# Antibody Fv edits against peptide-N4-(N-acetyl-beta-glucosaminyl)asparagine amidase A

The target was peptide-N4-(N-acetyl-beta-glucosaminyl)asparagine amidase A from Botryosphaeriales, possibly a single domain of it.

Target sequence: MGNGEIVNGHGPLTLQKALDIARDNESGVDPSVYAFLQRELQSVWSKLLAQPDDYVFTRDEFGLFNYFRQQYDGNEVATKAVQRFWNHYRNADPASRG

Starting Fv, numbered sequentially along each chain: VH: EVQLVESGGGLVKPGGSLKLSCTASGFTVINSNMSWVRQTPEKRLEWVAFIAGGRRITYYPDTVKGRFTISRDNAENTLYLQMSSLKSEDTAIYYCARLELFAFAYWGLGTTLTVSS VL: DIQMTQSPSSLSASLGGRVTITCKASQDVKNALAWYQHKPGKGPRLLIHYASFLQPGIPSRFSGSGSGRDYSFSISNLEPEDVATYYCLQFYSGYSFGAGTKLELK

Backbone model:
Amino acid sequence: MGNGEIVNGHGPLTLQKALDIARDNESGVDPSVYAFLQRELQSVWSKLLAQPDDYVFTRDEFGLFNYFRQQYDGNEVATKAVQRFWNHYRNADPASRG
Amino acid sequence: EVQLVESGGGLVKPGGSLKLSCTASGFTVINSNMSWVRQTPEKRLEWVAFIAGGRRITYYPDTVKGRFTISRDNAENTLYLQMSSLKSEDTAIYYCARLELFAFAYWGLGTTLTVSS
Amino acid sequence: DIQMTQSPSSLSASLGGRVTITCKASQDVKNALAWYQHKPGKGPRLLIHYASFLQPGIPSRFSGSGSGRDYSFSISNLEPEDVATYYCLQFYSGYSFGAGTKLELK
């Protein structure tokens, strides 16, 4: 049951396709798409936990994390990772090259 | 303080139905990932139902799909498991659990279902 | 389905000793693995989350390690209250428990 499984008529899922499906469904999403997103999130979270003070989400990873954001309310590792994401992407200023 | 109290277990004949309840305090059920997990007489732990916090998503293992329905009631802050077409293999202690970071972090004490002729 | 092979099924050890329990997953579970203690008449208790992270309130004599498919759980300085059955859980894809390890003190 890895990436590329046929999921409820959607064909092989990629992270981007699964997020697009999830974003188009405001009240909920097909359980198989949710399960795929959950597996992808575990891979991202594992990378974050390997470098909890340094890991910066990509834009796609942040979108995935944000889909599940409520589950991480109050989690200090998650809070810091969100702050690092915004610092790197919103304020991507080369001035620190110094 | 998080507490989970299960109720509604009992003795049921094969083919019967039963609805379990889990009343929660210290958090809001509708906003939390919640699950039912059972312990068989052989002491195996088996996940049997999941409902996503803040979303209309449920899912089940194949062993119970189509027979079990997880649901919740915001007004009573209560999680339910409606079970039908019960089999002797469904005999177990049923635990209500709240997930944190996708692991079952808080558990009740369980309620016992016995399915026997 | 991800299968979890837990070893040993039971063990007996001396007070103050050390034991190690293993779980092998049928595929890489990306450290999405937890360890539980279960005593009769109570709900299971989460000890270790994400393979190695000790839950708040759990004594430091409990530890976990591993990656990929291979995970280990250890208890050092065994105490009488450690008599229980221990389970691993993968939560990478669905939820699967190991068969359990019953720990007894000599």

All structures and effects were predicted by computation, and none was measured.

## 1. Heavy-chain I57V

Predicted affinity rose with heavy-chain I57V in CDR-H2. Isoleucine had packed against target V29, P31 and Y34, where a loop meets a helix. Valine, shorter by a carbon, kept V29 and Y34 but lost P31, so the contacts did not explain the gain. This candidate became the parent sequence.

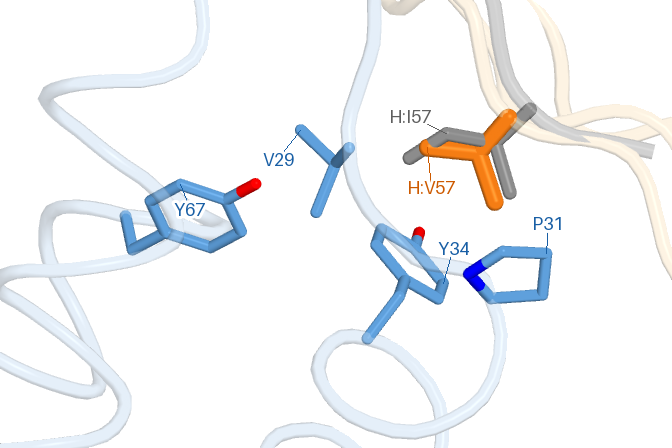
Heavy-chain I57V with target V29, P31, Y34 and Y67, showing the old side chain in gray, the new one in orange and the target in blue. Here and below, any dashes link polar atoms that lie close in one sampled model; the text counts only contacts that most of the models share.

## 2. Heavy-chain Y59F

Heavy-chain Y59F in CDR-H2 lowered predicted affinity and was discarded. Tyrosine had packed against target Y34 and hydrogen-bonded to Q38. Phenylalanine, lacking the hydroxyl, lost that bond while lying against P31, Y34 and A35. Heavy-chain F50 also lost target Y34. The added nonpolar contact apparently could not offset these losses.

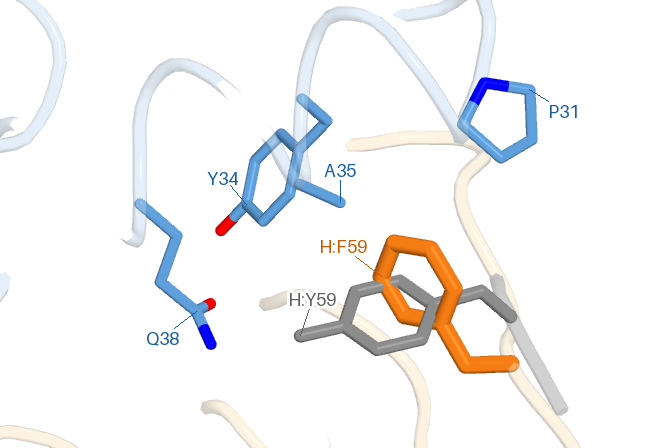
Heavy-chain Y59F with target P31, Y34, A35 and Q38.

## 3. Heavy-chain G54S and L101T

The candidate combining heavy-chain G54S and L101T was predicted to bind worse and was dropped. In CDR-H2, serine turned a marginal contact with target Q70 into a hydrogen bond. In CDR-H3, threonine kept leucine's contact with target Y72 and added W45. However, heavy-chain F102 and light-chain Y95 both lost their hold on target Q38, which may have outweighed the gains.

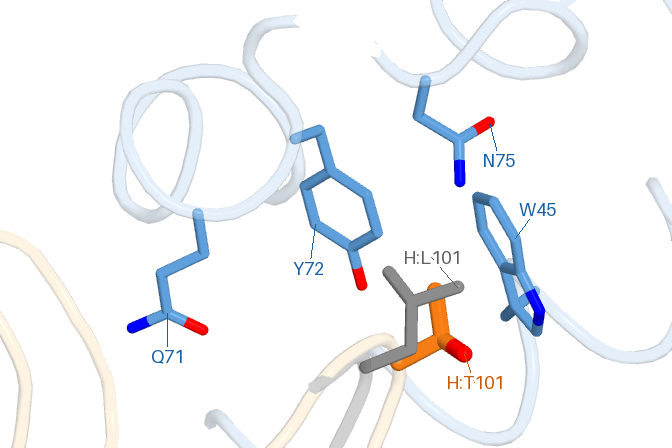
Heavy-chain L101T with target W45, Q71, Y72 and N75.

## 4. Heavy-chain T58Y and light-chain A32Y

Predicted affinity fell sharply with heavy-chain T58Y and light-chain A32Y, and neither was kept. In CDR-H2, T58 had grazed target P31, whereas tyrosine found no stable partner. In CDR-L1, tyrosine packed against target Q42 just as alanine had. Despite gains elsewhere, heavy-chain Y59, L101 and F102 lost target Y34, Y72 and F68, respectively, suggesting that the added bulk disturbed aromatic packing.

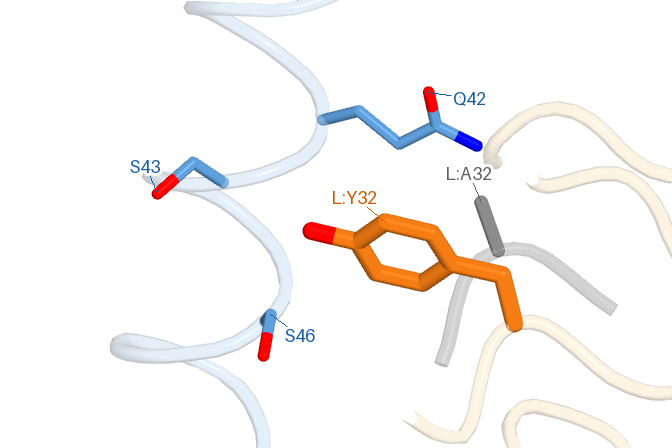
Light-chain A32Y with target Q42, S43 and S46.

## 5. Heavy-chain L101R and F102L

With heavy-chain L101R and F102L in CDR-H3, predicted affinity was far lower, and the parent sequence was retained. L101 had rested on target Y72, and F102 had sat among Q38, L41, Q42, F68 and Y72. The candidate could not be placed reliably on the target. Adding a charge and removing a ring probably both suited this largely hydrophobic patch poorly, although their effects were not separated.

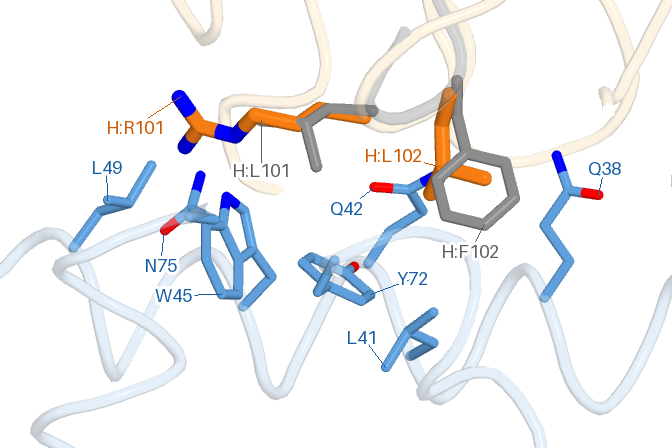
Heavy-chain L101R and F102L, overlaid on the parent sequence's pose, with target Q38, L41, Q42, W45, L49, Y72 and N75.

## 6. Heavy-chain G54Q with light-chain A32N and F53W

Together, heavy-chain G54Q and light-chain A32N and F53W were predicted to be harmful and were set aside. Glutamine, like glycine, only brushed target Q70, and tryptophan in CDR-L2 preserved the contact with target L49. Asparagine kept target Q42 and added a hydrogen bond to S46. Light-chain Y50, however, lost its hydrogen bond to target Q42, possibly an unfavorable exchange.

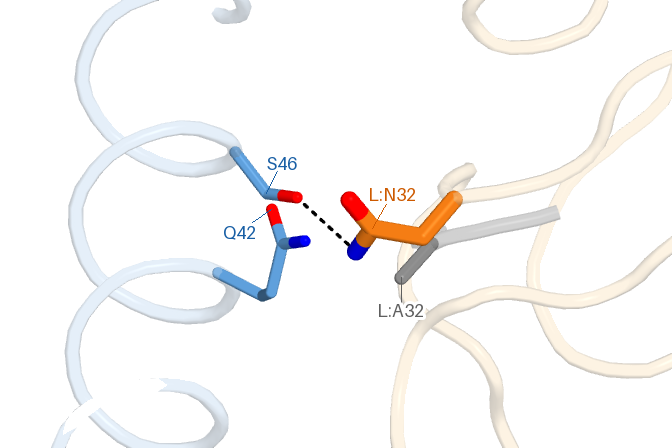
Light-chain A32N with target Q42 and S46.

## 7. Light-chain S93E

Light-chain S93E in CDR-L3 decreased predicted affinity and was not retained. Glutamate preserved serine's packing against target R39 and added a salt bridge to it. Meanwhile, heavy-chain Y59 gained target A35 but lost its hydrogen bond to Q38. Salt bridges must repay the cost of stripping water from their charges, and this one may have yielded too little to cover the lost bond.

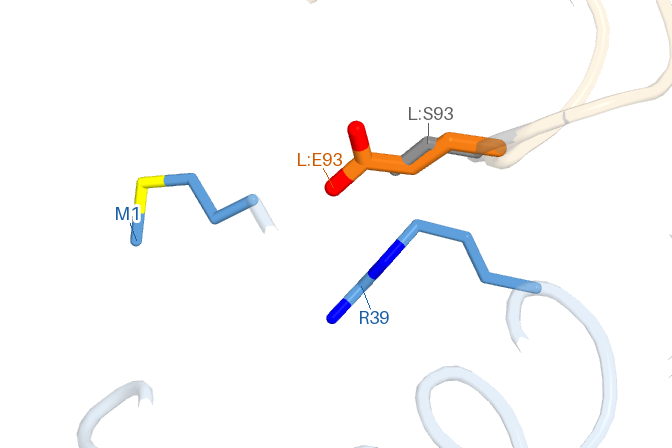
Light-chain S93E with target M1 and R39.

## 8. Light-chain F53M, F91I and Y92N

The candidate carrying light-chain F53M, F91I and Y92N was predicted to bind much worse and was rejected. Methionine lost target L49. In CDR-L3, F91 had packed against target Q42 and Y92 against R39 and Q42, but their replacements hardly reached these residues. Heavy-chain F102 also lost target Q38 and L41. Flat rings probably covered this helix better than the smaller substitutes.

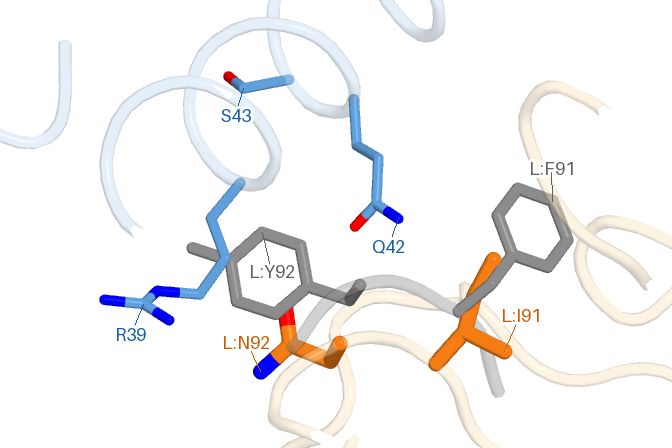
Light-chain F91I and Y92N with target R39, Q42 and S43.

## 9. Light-chain Y92R and S93N

Predicted affinity was lower with light-chain Y92R and S93N, so the parent sequence stood. Arginine still packed against target R39, bringing positive charges together, but lost Q42. Asparagine retained little of serine's contact with R39. Heavy-chain Y59 and F102 also lost interactions with target Q38. Charge repulsion was one plausible contributor.

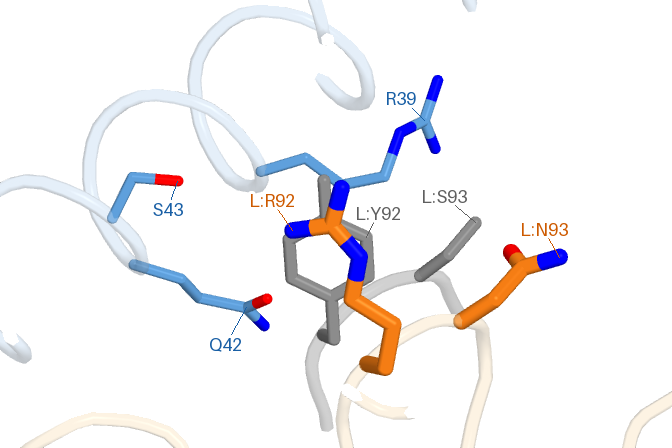
Light-chain Y92R and S93N with target R39, Q42 and S43.

## 10. Heavy-chain L101M and light-chain A51T

Heavy-chain L101M with light-chain A51T increased predicted affinity. Where leucine had packed only against target Y72, the longer, flexible methionine also reached W45 and N75. Light-chain position 51, in CDR-L2, made no lasting contact before or after. Heavy-chain N33 gained packing against target Q71, and the light-chain F91 backbone bonded to target Q38. Methionine's reach was a plausible cause, but was not tested alone. Both edits entered the parent sequence.

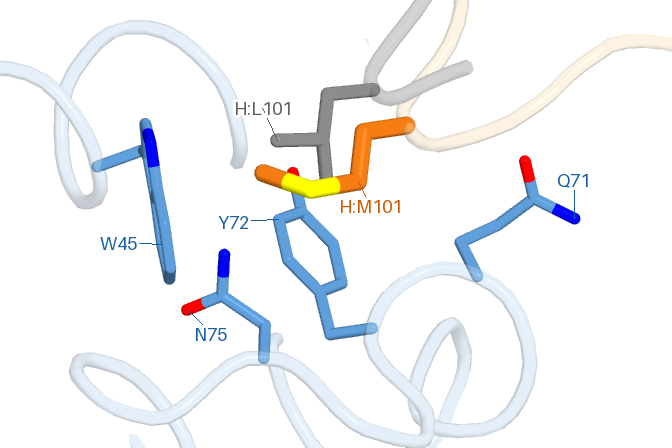
Heavy-chain L101M with target W45, Q71, Y72 and N75.

## 11. Light-chain Y92R

On its own, light-chain Y92R caused a large fall in predicted affinity and was discarded. Tyrosine's packing against target R39 and Q42 gave way to a hydrogen bond with Q42 and a positive charge near R39. The Fv shifted, separating heavy-chain F50 from target Y34 and heavy-chain M101 from target N75. Both repulsion and loss of the ring probably mattered.

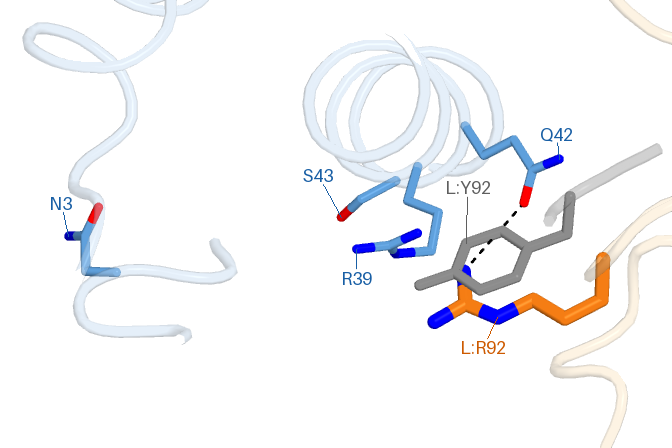
Light-chain Y92R with target N3, R39, Q42 and S43.

## 12. Heavy-chain F50I and light-chain Y92Q

Predicted affinity decreased markedly with heavy-chain F50I and light-chain Y92Q, and neither was carried forward. In CDR-H2, isoleucine lost phenylalanine's contact with target Y34. Glutamine lost target R39 and only skimmed Q42. The Fv moved, and heavy-chain R56 and V57 released target V29. No charge had been added, so lost aromatic packing was the likelier explanation.

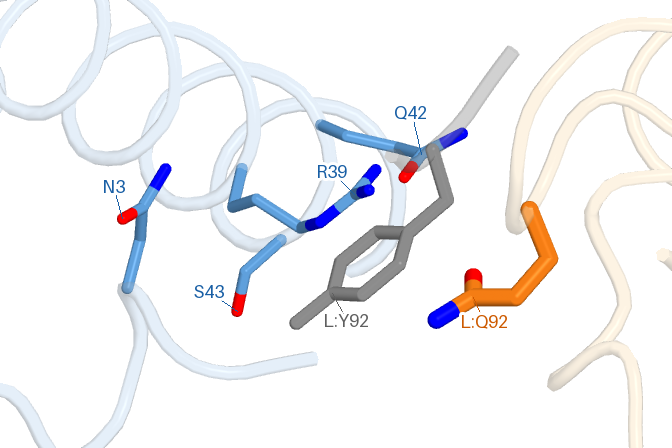
Light-chain Y92Q with target N3, R39, Q42 and S43.

## 13. Light-chain S93K and Y95F

The CDR-L3 pair of light-chain S93K and Y95F was predicted to be very harmful and was dropped. In this parent sequence, serine hydrogen-bonded to target R39; lysine kept only the packing and carried the same charge as R39. Position 95 remained marginally in touch with target Q38. Heavy-chain M101 and F102 lost target N75 and Y72, respectively. The lost bond may have contributed, though the edits were not isolated.

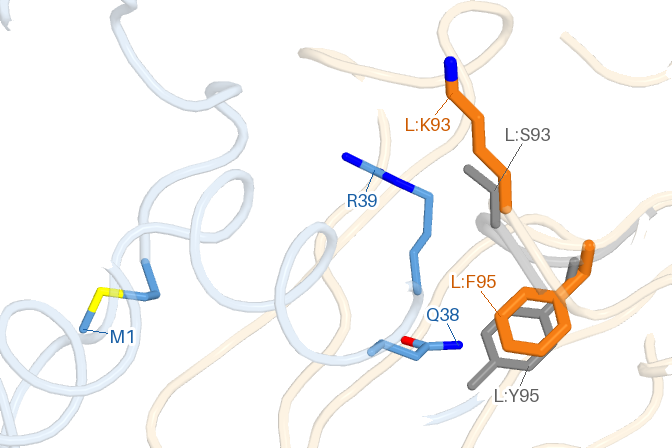
Light-chain S93K and Y95F with target M1, Q38 and R39.

## 14. Heavy-chain R56N

Heavy-chain R56N in CDR-H2 was predicted to bind far worse, leaving the parent sequence unchanged. Arginine had packed against target G28 and formed a backbone-to-backbone hydrogen bond with V29. Asparagine merely grazed S27, and the Fv shifted, costing heavy-chain contacts with target Y34, Q38 and Q71. Because asparagine could in principle make the same backbone bond, the arginine side chain probably helped position the loop.

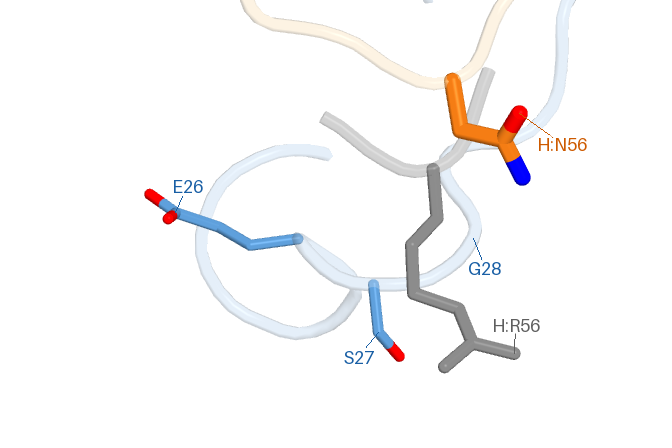
Heavy-chain R56N with target E26, S27 and G28.

## 15. Heavy-chain F102H and light-chain K30R

Predicted affinity fell steeply with heavy-chain F102H and light-chain K30R, and both were rejected. Phenylalanine had packed against target Q38, L41, F68, Q71 and Y72, whereas the smaller, more polar histidine contacted only L41 and Q42. In CDR-L1, arginine lost lysine's faint contacts with target Q42, S43 and S46. The Fv also changed position, plausibly because histidine filled the hydrophobic site poorly.

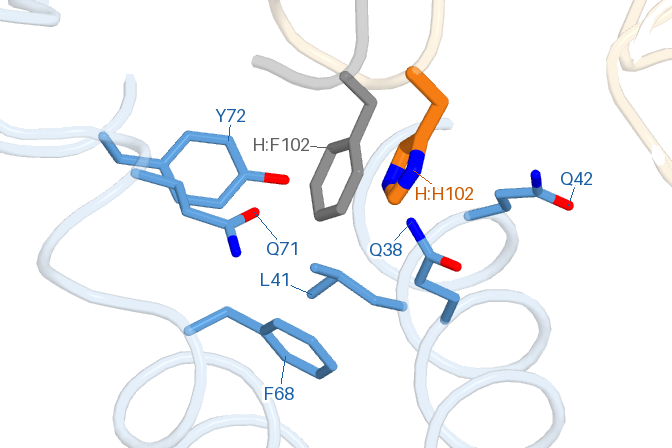
Heavy-chain F102H with target Q38, L41, Q42, F68, Q71 and Y72.

## 16. Heavy-chain A52P and V57Y with light-chain S52A

Predicted affinity was higher with heavy-chain A52P and V57Y plus light-chain S52A, and all were kept. Proline gave up alanine's contact with target Y34, and light-chain position 52 had no steady partner either way. Valine had touched target V29 and Y34; tyrosine instead lay along G28, V29, D30 and P31 and paired its backbone with that of S27.

Neighboring hydrogen bonds rearranged. The heavy-chain R56 backbone switched from target V29 to S27, and heavy-chain Y59 bonded to the V29 backbone, while bonds to target Q71 and Y67 were lost. Broader coverage of the target loop, perhaps aided by proline stiffening CDR-H2, could explain the gain, but no edit was isolated.

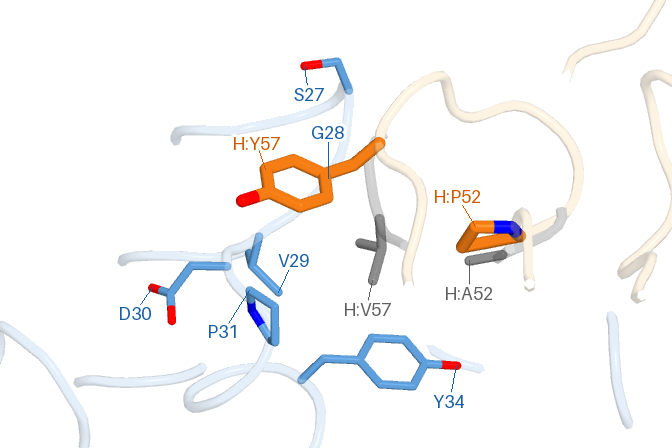
Heavy-chain A52P and V57Y with target S27, G28, V29, D30, P31 and Y34.

## Final design and target preferences

Candidate 16 was the best overall, with a confidently modelled interface and much higher predicted affinity than the starting Fv. It carried heavy-chain A52P, V57Y and L101M and light-chain A51T and S52A.

Final sequence: VH: EVQLVESGGGLVKPGGSLKLSCTASGFTVINSNMSWVRQTPEKRLEWVAFIPGGRRYTYYPDTVKGRFTISRDNAENTLYLQMSSLKSEDTAIYYCARLEMFAFAYWGLGTTLTVSS VL: DIQMTQSPSSLSASLGGRVTITCKASQDVKNALAWYQHKPGKGPRLLIHYTAFLQPGIPSRFSGSGSGRDYSFSISNLEPEDVATYYCLQFYSGYSFGAGTKLELK

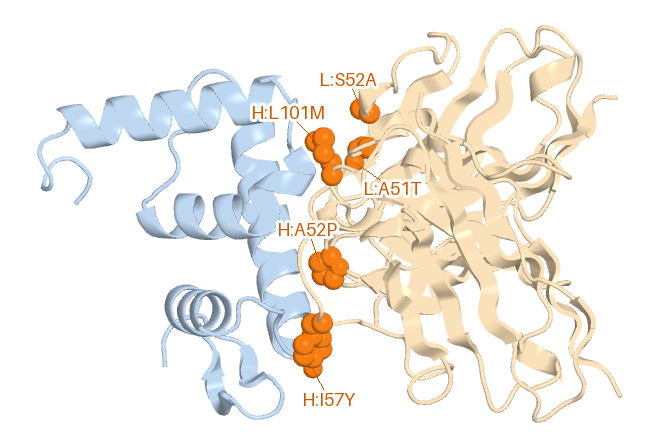
The final complex, with the target in pale blue, the Fv in pale orange and side chains that differ from the start as orange spheres.

The predictions favored a hydrophobic CDR-H3, with heavy-chain F102 against target L41, F68 and Y72, and heavy-chain M101 reaching target W45, Y72 and N75. In CDR-H2, they favored heavy-chain R56 and Y57 along the target's S27–P31 loop, with heavy-chain F50 and Y59 on target Y34 and the Y59 hydroxyl preserved. On the light chain, they favored aromatic Y50, F53, F91 and Y92 along the target helix from R39 to L49, with small side chains at positions 32 and 93.

The predictions disfavored positive charge beside target R39, smaller or more polar replacements for contacting rings, and new polar bonds gained at the expense of those to target Q38 or Q42. Support was most direct for keeping heavy-chain R56 and Y59 and light-chain Y92 and S93, each of which was edited alone; most other preferences were inferred from combined edits or modelled contacts.